# Fitting a minibinder to ComFB

The surface we are covering is a helical patch with exposed aromatic and small nonpolar side chains, bordered by charges. It belongs to the late competence development protein ComFB from Saccharospirillaceae. Every structure and binding outcome here is a prediction, with no experimental affinity data behind it.

Here is the target: MTIDTQIANYYEKLVVDELTSRDEVAGKPEDELADIACVALNRLPARYYRFSVDMAFYLSVQEQHQMELAVRDAVTHALKFVQEHGRGGE

And here is our starting 89-residue minibinder: SELDPFEFSDEEIAAARRRAGLRPFTPEERRLFREMQRAQRRAYEEGGEPPEELRRRAERVFRRVAREEGMSLEEVIEDYLRFLRALAQ

Backbone model:
Amino acid sequence: MTIDTQIANYYEKLVVDELTSRDEVAGKPEDELADIACVALNRLPARYYRFSVDMAFYLSVQEQHQMELAVRDAVTHALKFVQEHGRGGE
Amino acid sequence: SELDPFEFSDEEIAAARRRAGLRPFTPEERRLFREMQRAQRRAYEEGGEPPEELRRRAERVFRRVAREEGMSLEEVIEDYLRFLRALAQ
């Protein structure tokens, strides 16, 4: 499906970046990181775009800051949730 | 005159560029960034959107940087967004 490759959610980029910045994720398998990302994303609104130029132009520093705060909170929750309710072995 | 909570000093901008691992802005790029921030602030305070002419000028600058640095436009925009995130922290 070509339409699904033409739409992106900016929060996905932010969540992945936040996860990879966390010491707690060092050494975790990719499947677990994906689970954490999904839990985090399901607590966040969406910010869809098609062209990153438009994202760059319309996104203020203030909005970016608010999005970063929300992402930090969502990832913190997701890390705890997946650790406590992990579906894989321990 | 009013306080400008969205205006950043030259040093704040330069520091955010360094934190993001990016070269300093040229004077043209810094002027464009400041114009974008003022237009975005005005749109936020008054409702509406920044001017379309400014959007077109911003795109032209991003495309010129891409050509000069041997990068795709997407890579230039990703660098700019990384800078924006560093500045927003």

Substitutions are always in the binder, and each mutant is built on the running best.

## Around the target's F57 and Y58

We begin with F8→M/E49→V/P50→F/L54→K. The binder's F8 rests on target V61, while E49, P50 and L54 surround target F57 and Y58. Following these substitutions, predicted binding is sharply reduced. No reliable pose emerges, perhaps because the aromatic pair loses its close-fitting nonpolar cover.

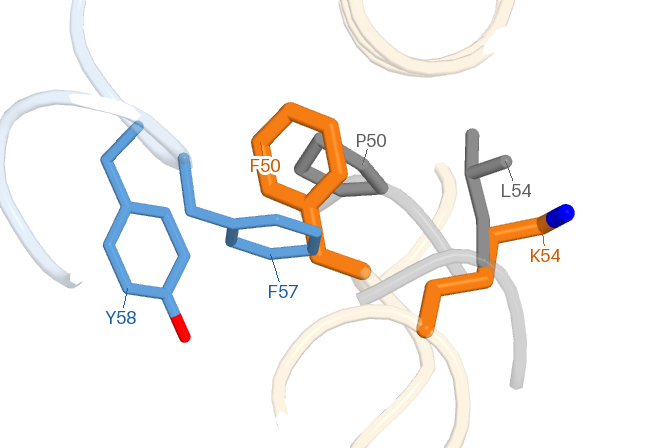
P50→F and L54→K beside target F57 and Y58, with old side chains gray, new ones orange and target residues blue. Here and below, any dashes link polar atoms that lie close in one sampled model; the text counts only contacts that most of the models share.

In Q40→Y/E59→N, the original glutamine hydrogen-bonds to the backbone of target F57 and touches S60, and the glutamate meets target V53. Against the running best, this mutant loses on predicted affinity. Binder N59 still meets V53, and Y40 lies against target Y58 and S60, but the backbone bond is gone, a plausible cost.

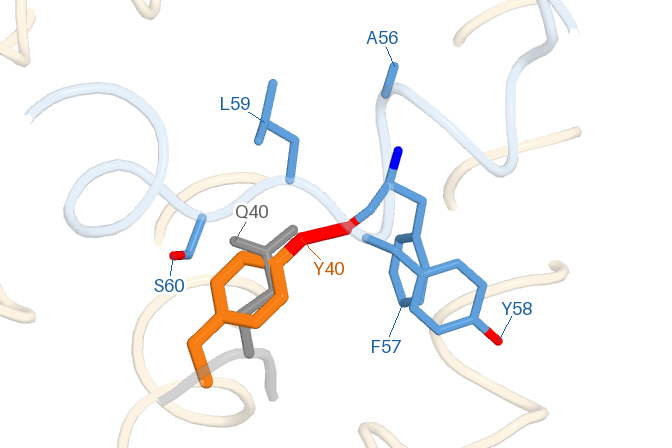
Q40→Y beside the target stretch from A56 to S60.

## Helix 4 and the flanking loops

Now take F8→Y/E74→K/Y80→W/L81→D. Binder F8 touches target V61, E74 hydrogen-bonds to target S52, and Y80 and L81 cover target A56. Computed binding comes out weaker than for the running best. The pose is uncertain, but burying an aspartate against alanine could be expensive.

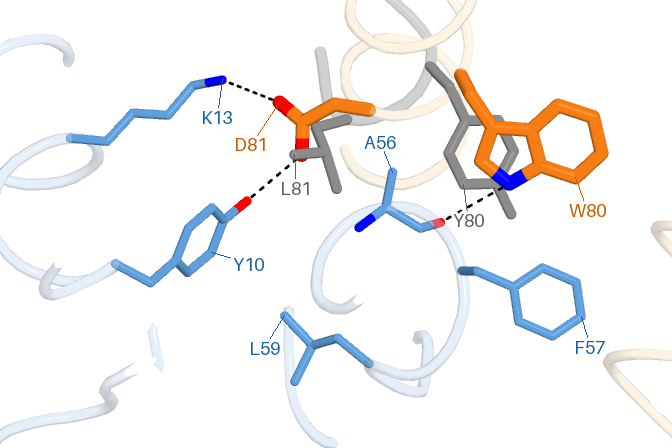
L81→D and Y80→W with target Y10, K13, A56, F57 and L59.

Consider F6→L/F8→M/E52→D/L81→N. Binder F6, F8 and L81 contact target Q62, V61 and A56 respectively, while E52 has no steady partner. The modelled interaction loses strength against the running best. Binder N81 hydrogen-bonds to the backbone of target S52 and A56, but L6 and M8 disengage, so the new bonds may not repay the lost packing.

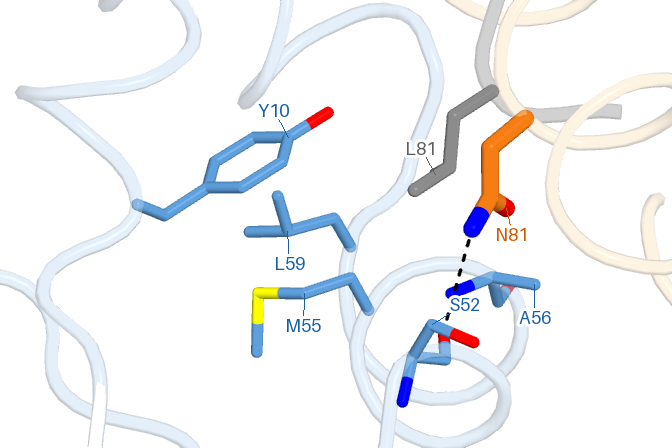
L81→N with target Y10, S52, M55, A56 and L59.

Next is F8→L/I77→D/Y80→Q/L87→R. Binder I77 sits on target S52, V53 and A56, Y80 shares A56, F8 meets target V61, and L87 grazes it. Relative to the running best, predicted binding deteriorates greatly. No placement is convincing, and polar groups probably suit this largely nonpolar patch poorly.

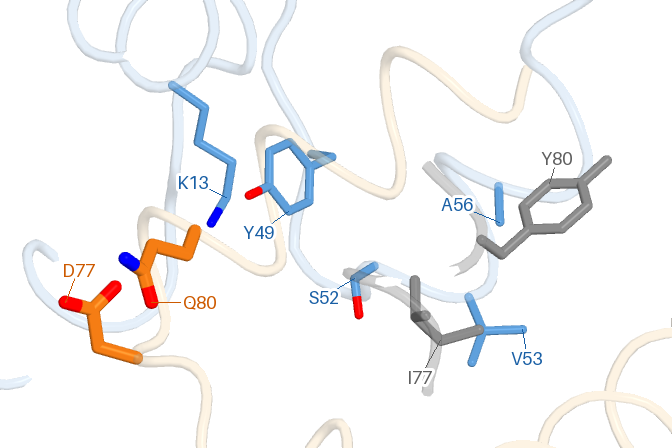
Y80→Q and I77→D, overlaid on the earlier pose, with target K13, Y49, S52, V53 and A56.

F8→L/P50→I alters the binder's contacts with target V61 and with target F57 and Y58, respectively. The prediction is a regression from the running best. The pose is unresolved, but both replacements are hydrophobic, so shape or proline's loop rigidity may matter.

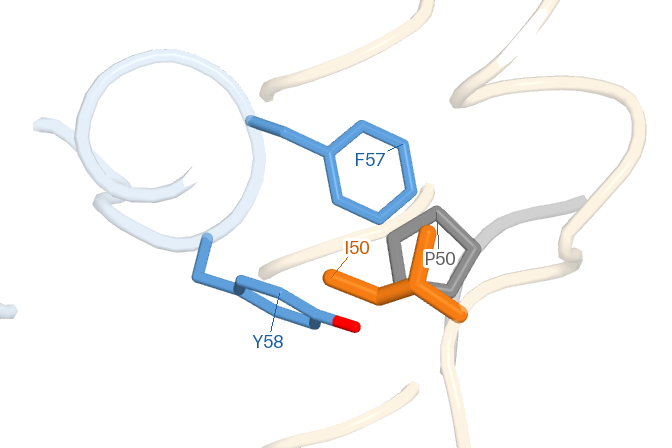
P50→I beside target F57 and Y58.

In Q37→L/A88→L, the glutamine only brushes target V61, and the alanine touches target Q64 and H65, with a backbone hydrogen bond to the latter. Following these substitutions, predicted binding is enhanced. Both leucines reach V61, and L88 stays against Q64 and H65, though without the hydrogen bond. Fuller nonpolar coverage may explain the gain, and this becomes the running best.

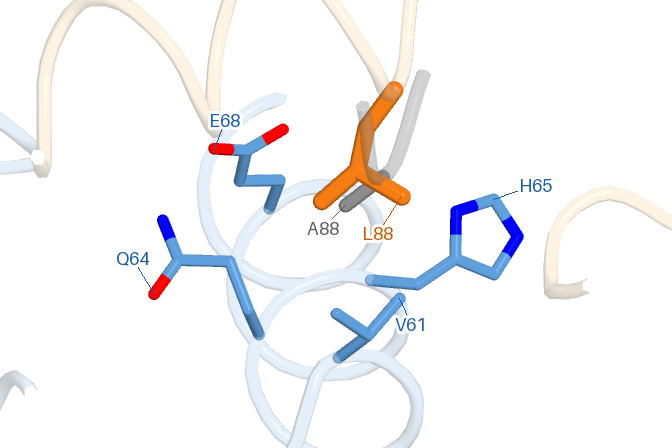
A88→L with target V61, Q64, H65 and E68.

Then comes F6→Y/Q40→M. Binder F6 now lies against target V61, Q62 and H65, while Q40 bonds to the backbone of target A56 and F57 and touches S60. This mutant loses heavily on predicted affinity. It finds no dependable pose, possibly because methionine cannot supply the amide's hydrogen bonds.

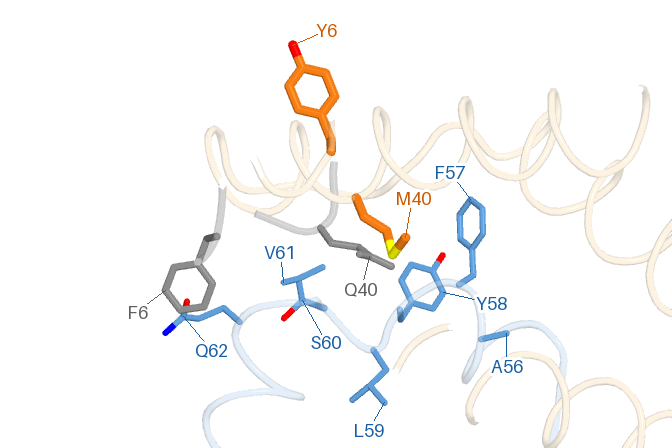
Q40→M and F6→Y beside the target stretch from A56 to Q62.

## The target's K13 and D17, and the neighboring patch

Look at A20→L/L37→Q/E59→V/E78→D. Binder A20 has no steady partner, L37 touches target V61, E59 meets target V53, and E78 hardly reaches target K13. Computed binding comes out stronger than for the running best. Binder D78 forms a salt bridge with K13, despite sitting near the like-charged target D17, and V59 gives V53 a nonpolar neighbor. Either may help. All four carry forward, including the return to Q37, so leucine there appears dispensable.

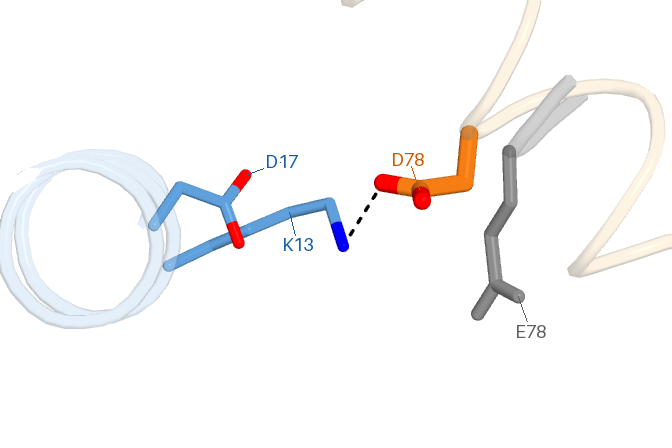
E78→D beside target K13 and D17.

Now we have Q40→I/P50→M/L54→I/L81→N. Binder Q40 bonds to the backbone of target A56, F57 and L59, P50 and L54 enclose F57, and L81 contacts target Y10, M55 and A56. The modelled interaction loses much of its strength. With no trustworthy pose, we can only suspect lost backbone bonds and disrupted packing.

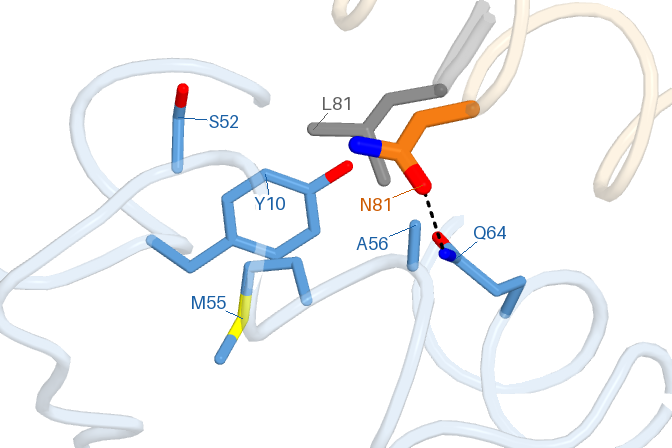
L81→N with target Y10, S52, M55, A56 and Q64.

In F62→L/E74→A/I77→L/R85→E, binder F62, E74 and I77 start on the target's S52–V53 patch. Binder R85 bridges to target D17 and E68, hydrogen-bonds to Y10, and touches L14 and Q64. Predicted binding deteriorates severely. The pose is undetermined, but placing glutamate between acids is a likely contributor.

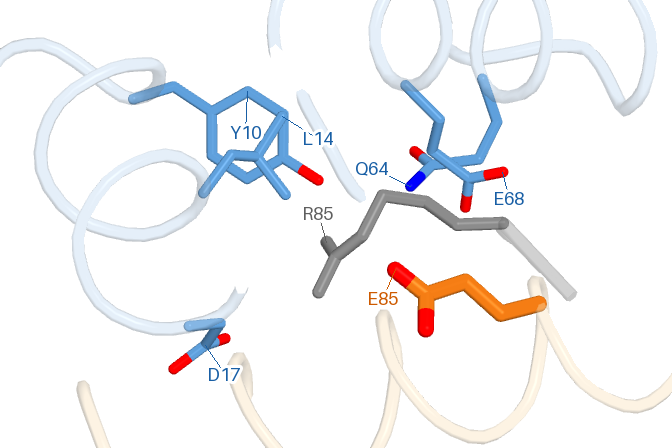
R85→E with target Y10, L14, D17, Q64 and E68.

Take P51→I/R55→K/F62→I/D78→I. Binder P51 skims target F57, R55 leans on that ring and pairs with target D54, F62 touches target V53, and D78 pairs with target K13. We predict a large regression from the running best. No clear pose results. Isoleucine cannot form a salt bridge, and lysine may imitate arginine's flat tip poorly.

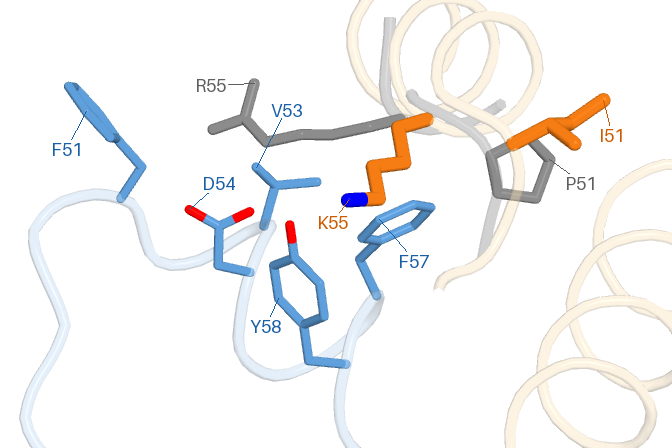
R55→K and P51→I, overlaid on the earlier pose, with target F51, V53, D54, F57 and Y58.

In F33→V/I77→M, the phenylalanine just grazes target V61, and the isoleucine rests on target S52 and V53. Following the change, predicted binding is greatly reduced. Binder M77 keeps both partners, V33 has none, and R85 loses its bridge to target E68. These small shifts hardly explain the size of the drop, so packing within the binder may be involved.

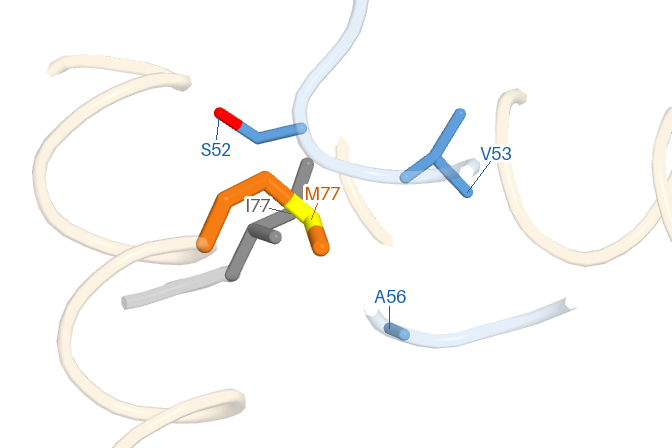
I77→M beside target S52, V53 and A56.

Consider E7→K/I77→M/D78→L/L87→A. Binder E7 has no steady partner, I77 meets target S52 and V53, D78 pairs with target K13, and L87 touches target V61. Against the running best, this mutant loses badly on predicted affinity. Binder M77 keeps its partners, L78 touches K13 without a salt bridge, and A87 lets go. Those losses may add up, though methionine at 77 is again a suspect.

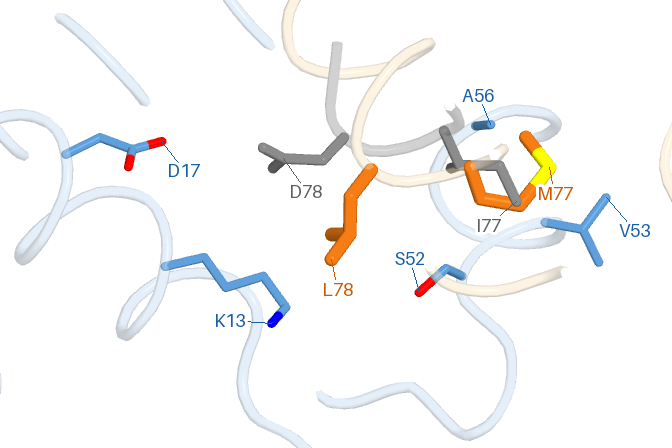
I77→M and D78→L with target K13, D17, S52, V53 and A56.

## Behind the contact surface

L22→M/R31→E/R38→A/V61→I changes binder residues that make no steady target contact. Computed binding comes out stronger than for the running best, and all four carry forward. The new residues make no steady contact either, but salt bridges appear from binder E74 to target K13 and from binder R82 to target D17. An indirect effect through helix packing or overall charge is possible, but the contacts don't establish the cause.

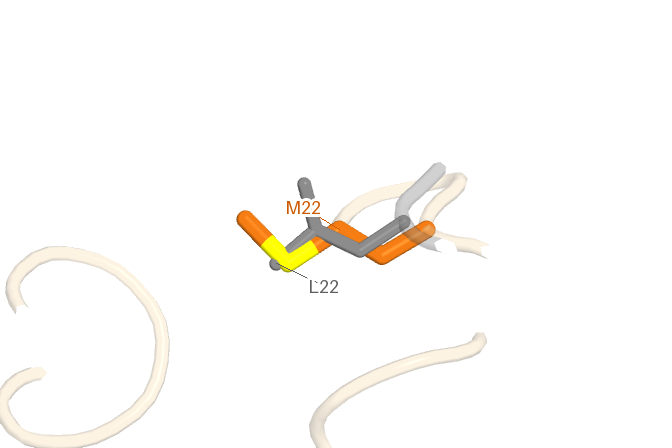
L22→M, with no target residue close enough to draw.

## The binder's arginines and their partners

In F8→L/L54→T/R55→H/E74→Q, binder F8 starts on target V61, and L54 and R55 on target F57. Binder R55 also bridges to target D54, while E74 engages target K13 and S52. The modelled interaction loses a great deal of strength. Binder T54 and H55 still touch F57, but L8 disengages, and H55 and Q74 offer hydrogen bonds without salt bridges. Lost charge pairing probably contributes.

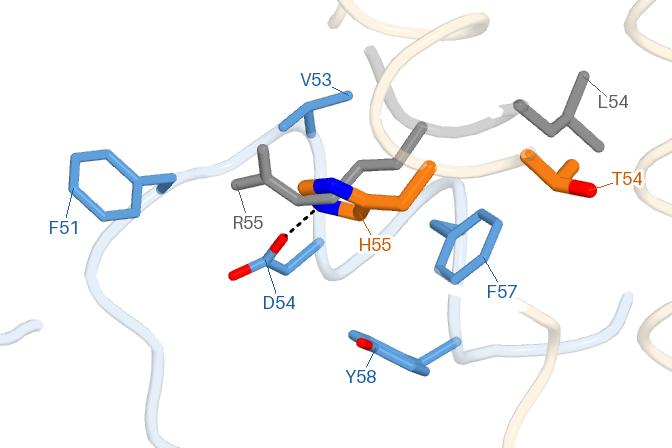
R55→H and L54→T with target F51, V53, D54, F57 and Y58.

Next is P5→R/Q37→L/D78→E/R85→K. Binder P5 touches target Q62, Q37 brushes target V61, D78 pairs with target K13, and R85 links target Y10, D17 and E68. Relative to the running best, predicted binding deteriorates. Binder R5 loses contact, L37 and E78 barely reach their partners, and K85 merely touches E68. Keeping the same charge evidently need not preserve a salt bridge, presumably because geometry matters too.

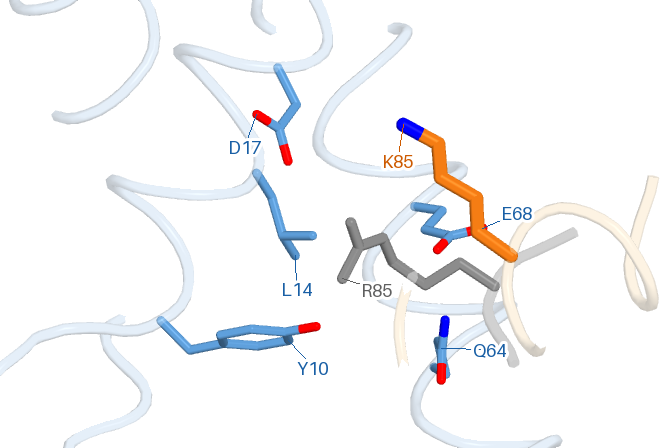
R85→K with target Y10, L14, D17, Q64 and E68.

With F8→I/R55→M, we revisit the binder's ring on target V61 and its arginine against target D54 and F57. The prediction is a regression from the running best. Binder I8 loses contact, and M55 covers target F57 and Y58 but cannot pair with D54. Nonpolar contact alone seems not to compensate.

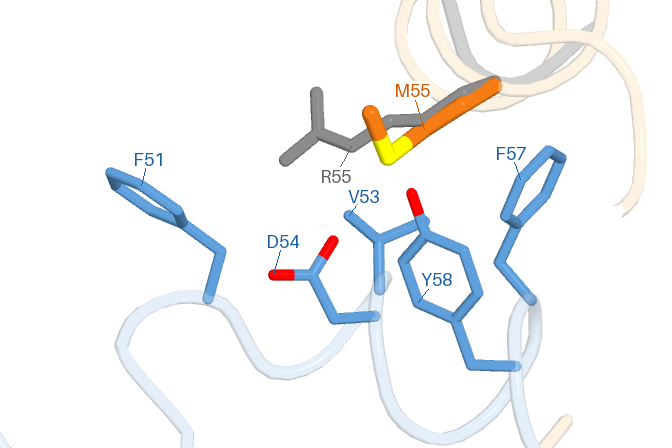
R55→M with target F51, V53, D54, F57 and Y58.

## What this surface asks of a binder

The overall best carries A20→L/L22→M/R31→E/R38→A/E59→V/V61→I/E78→D/A88→L, and its predicted binding is far stronger than the start's.

Here is its sequence: SELDPFEFSDEEIAAARRRLGMRPFTPEERELFREMQAAQRRAYEEGGEPPEELRRRAVRIFRRVAREEGMSLEEVIDDYLRFLRALLQ

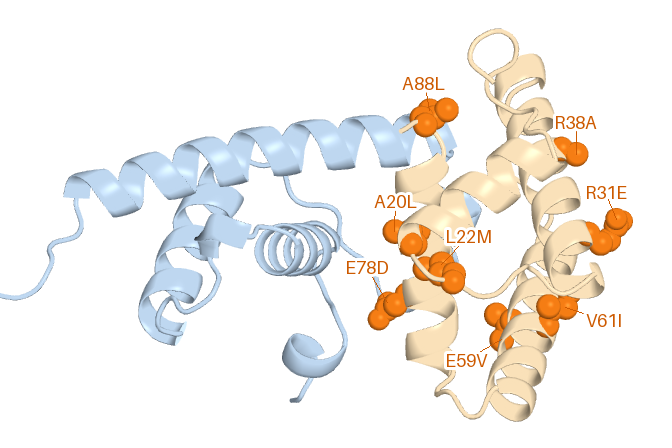
The final complex, with the target pale blue, the binder pale orange and side chains that differ from the start as orange spheres.

Because substitutions always came in groups, individual assignments remain inferences. The predictions favor a well-fitted nonpolar center: binder M36, P50 and L54 around target F57, binder V59, F62 and I77 on target V53, and binder Y80, L81 and L84 over target A56. Target V61 is best served by an aromatic F8 with leucines at binder positions 87 and 88.

They also favor precisely placed polar groups. The binder's Q40 amide bonds to the target backbone, its acidic E74 and D78 pair with target K13, and its arginines meet target acids: R55 with D54, R82 with D17, and R85 with D17 and E68.

The predictions argue against polar replacements at binder 77 and 81, against giving up Q40 or the salt bridges, and against assuming that similar side chains are interchangeable. Every mutant that replaces binder F8, P50, R55, I77 or R85 is predicted to bind more weakly, even when the replacement looks conservative.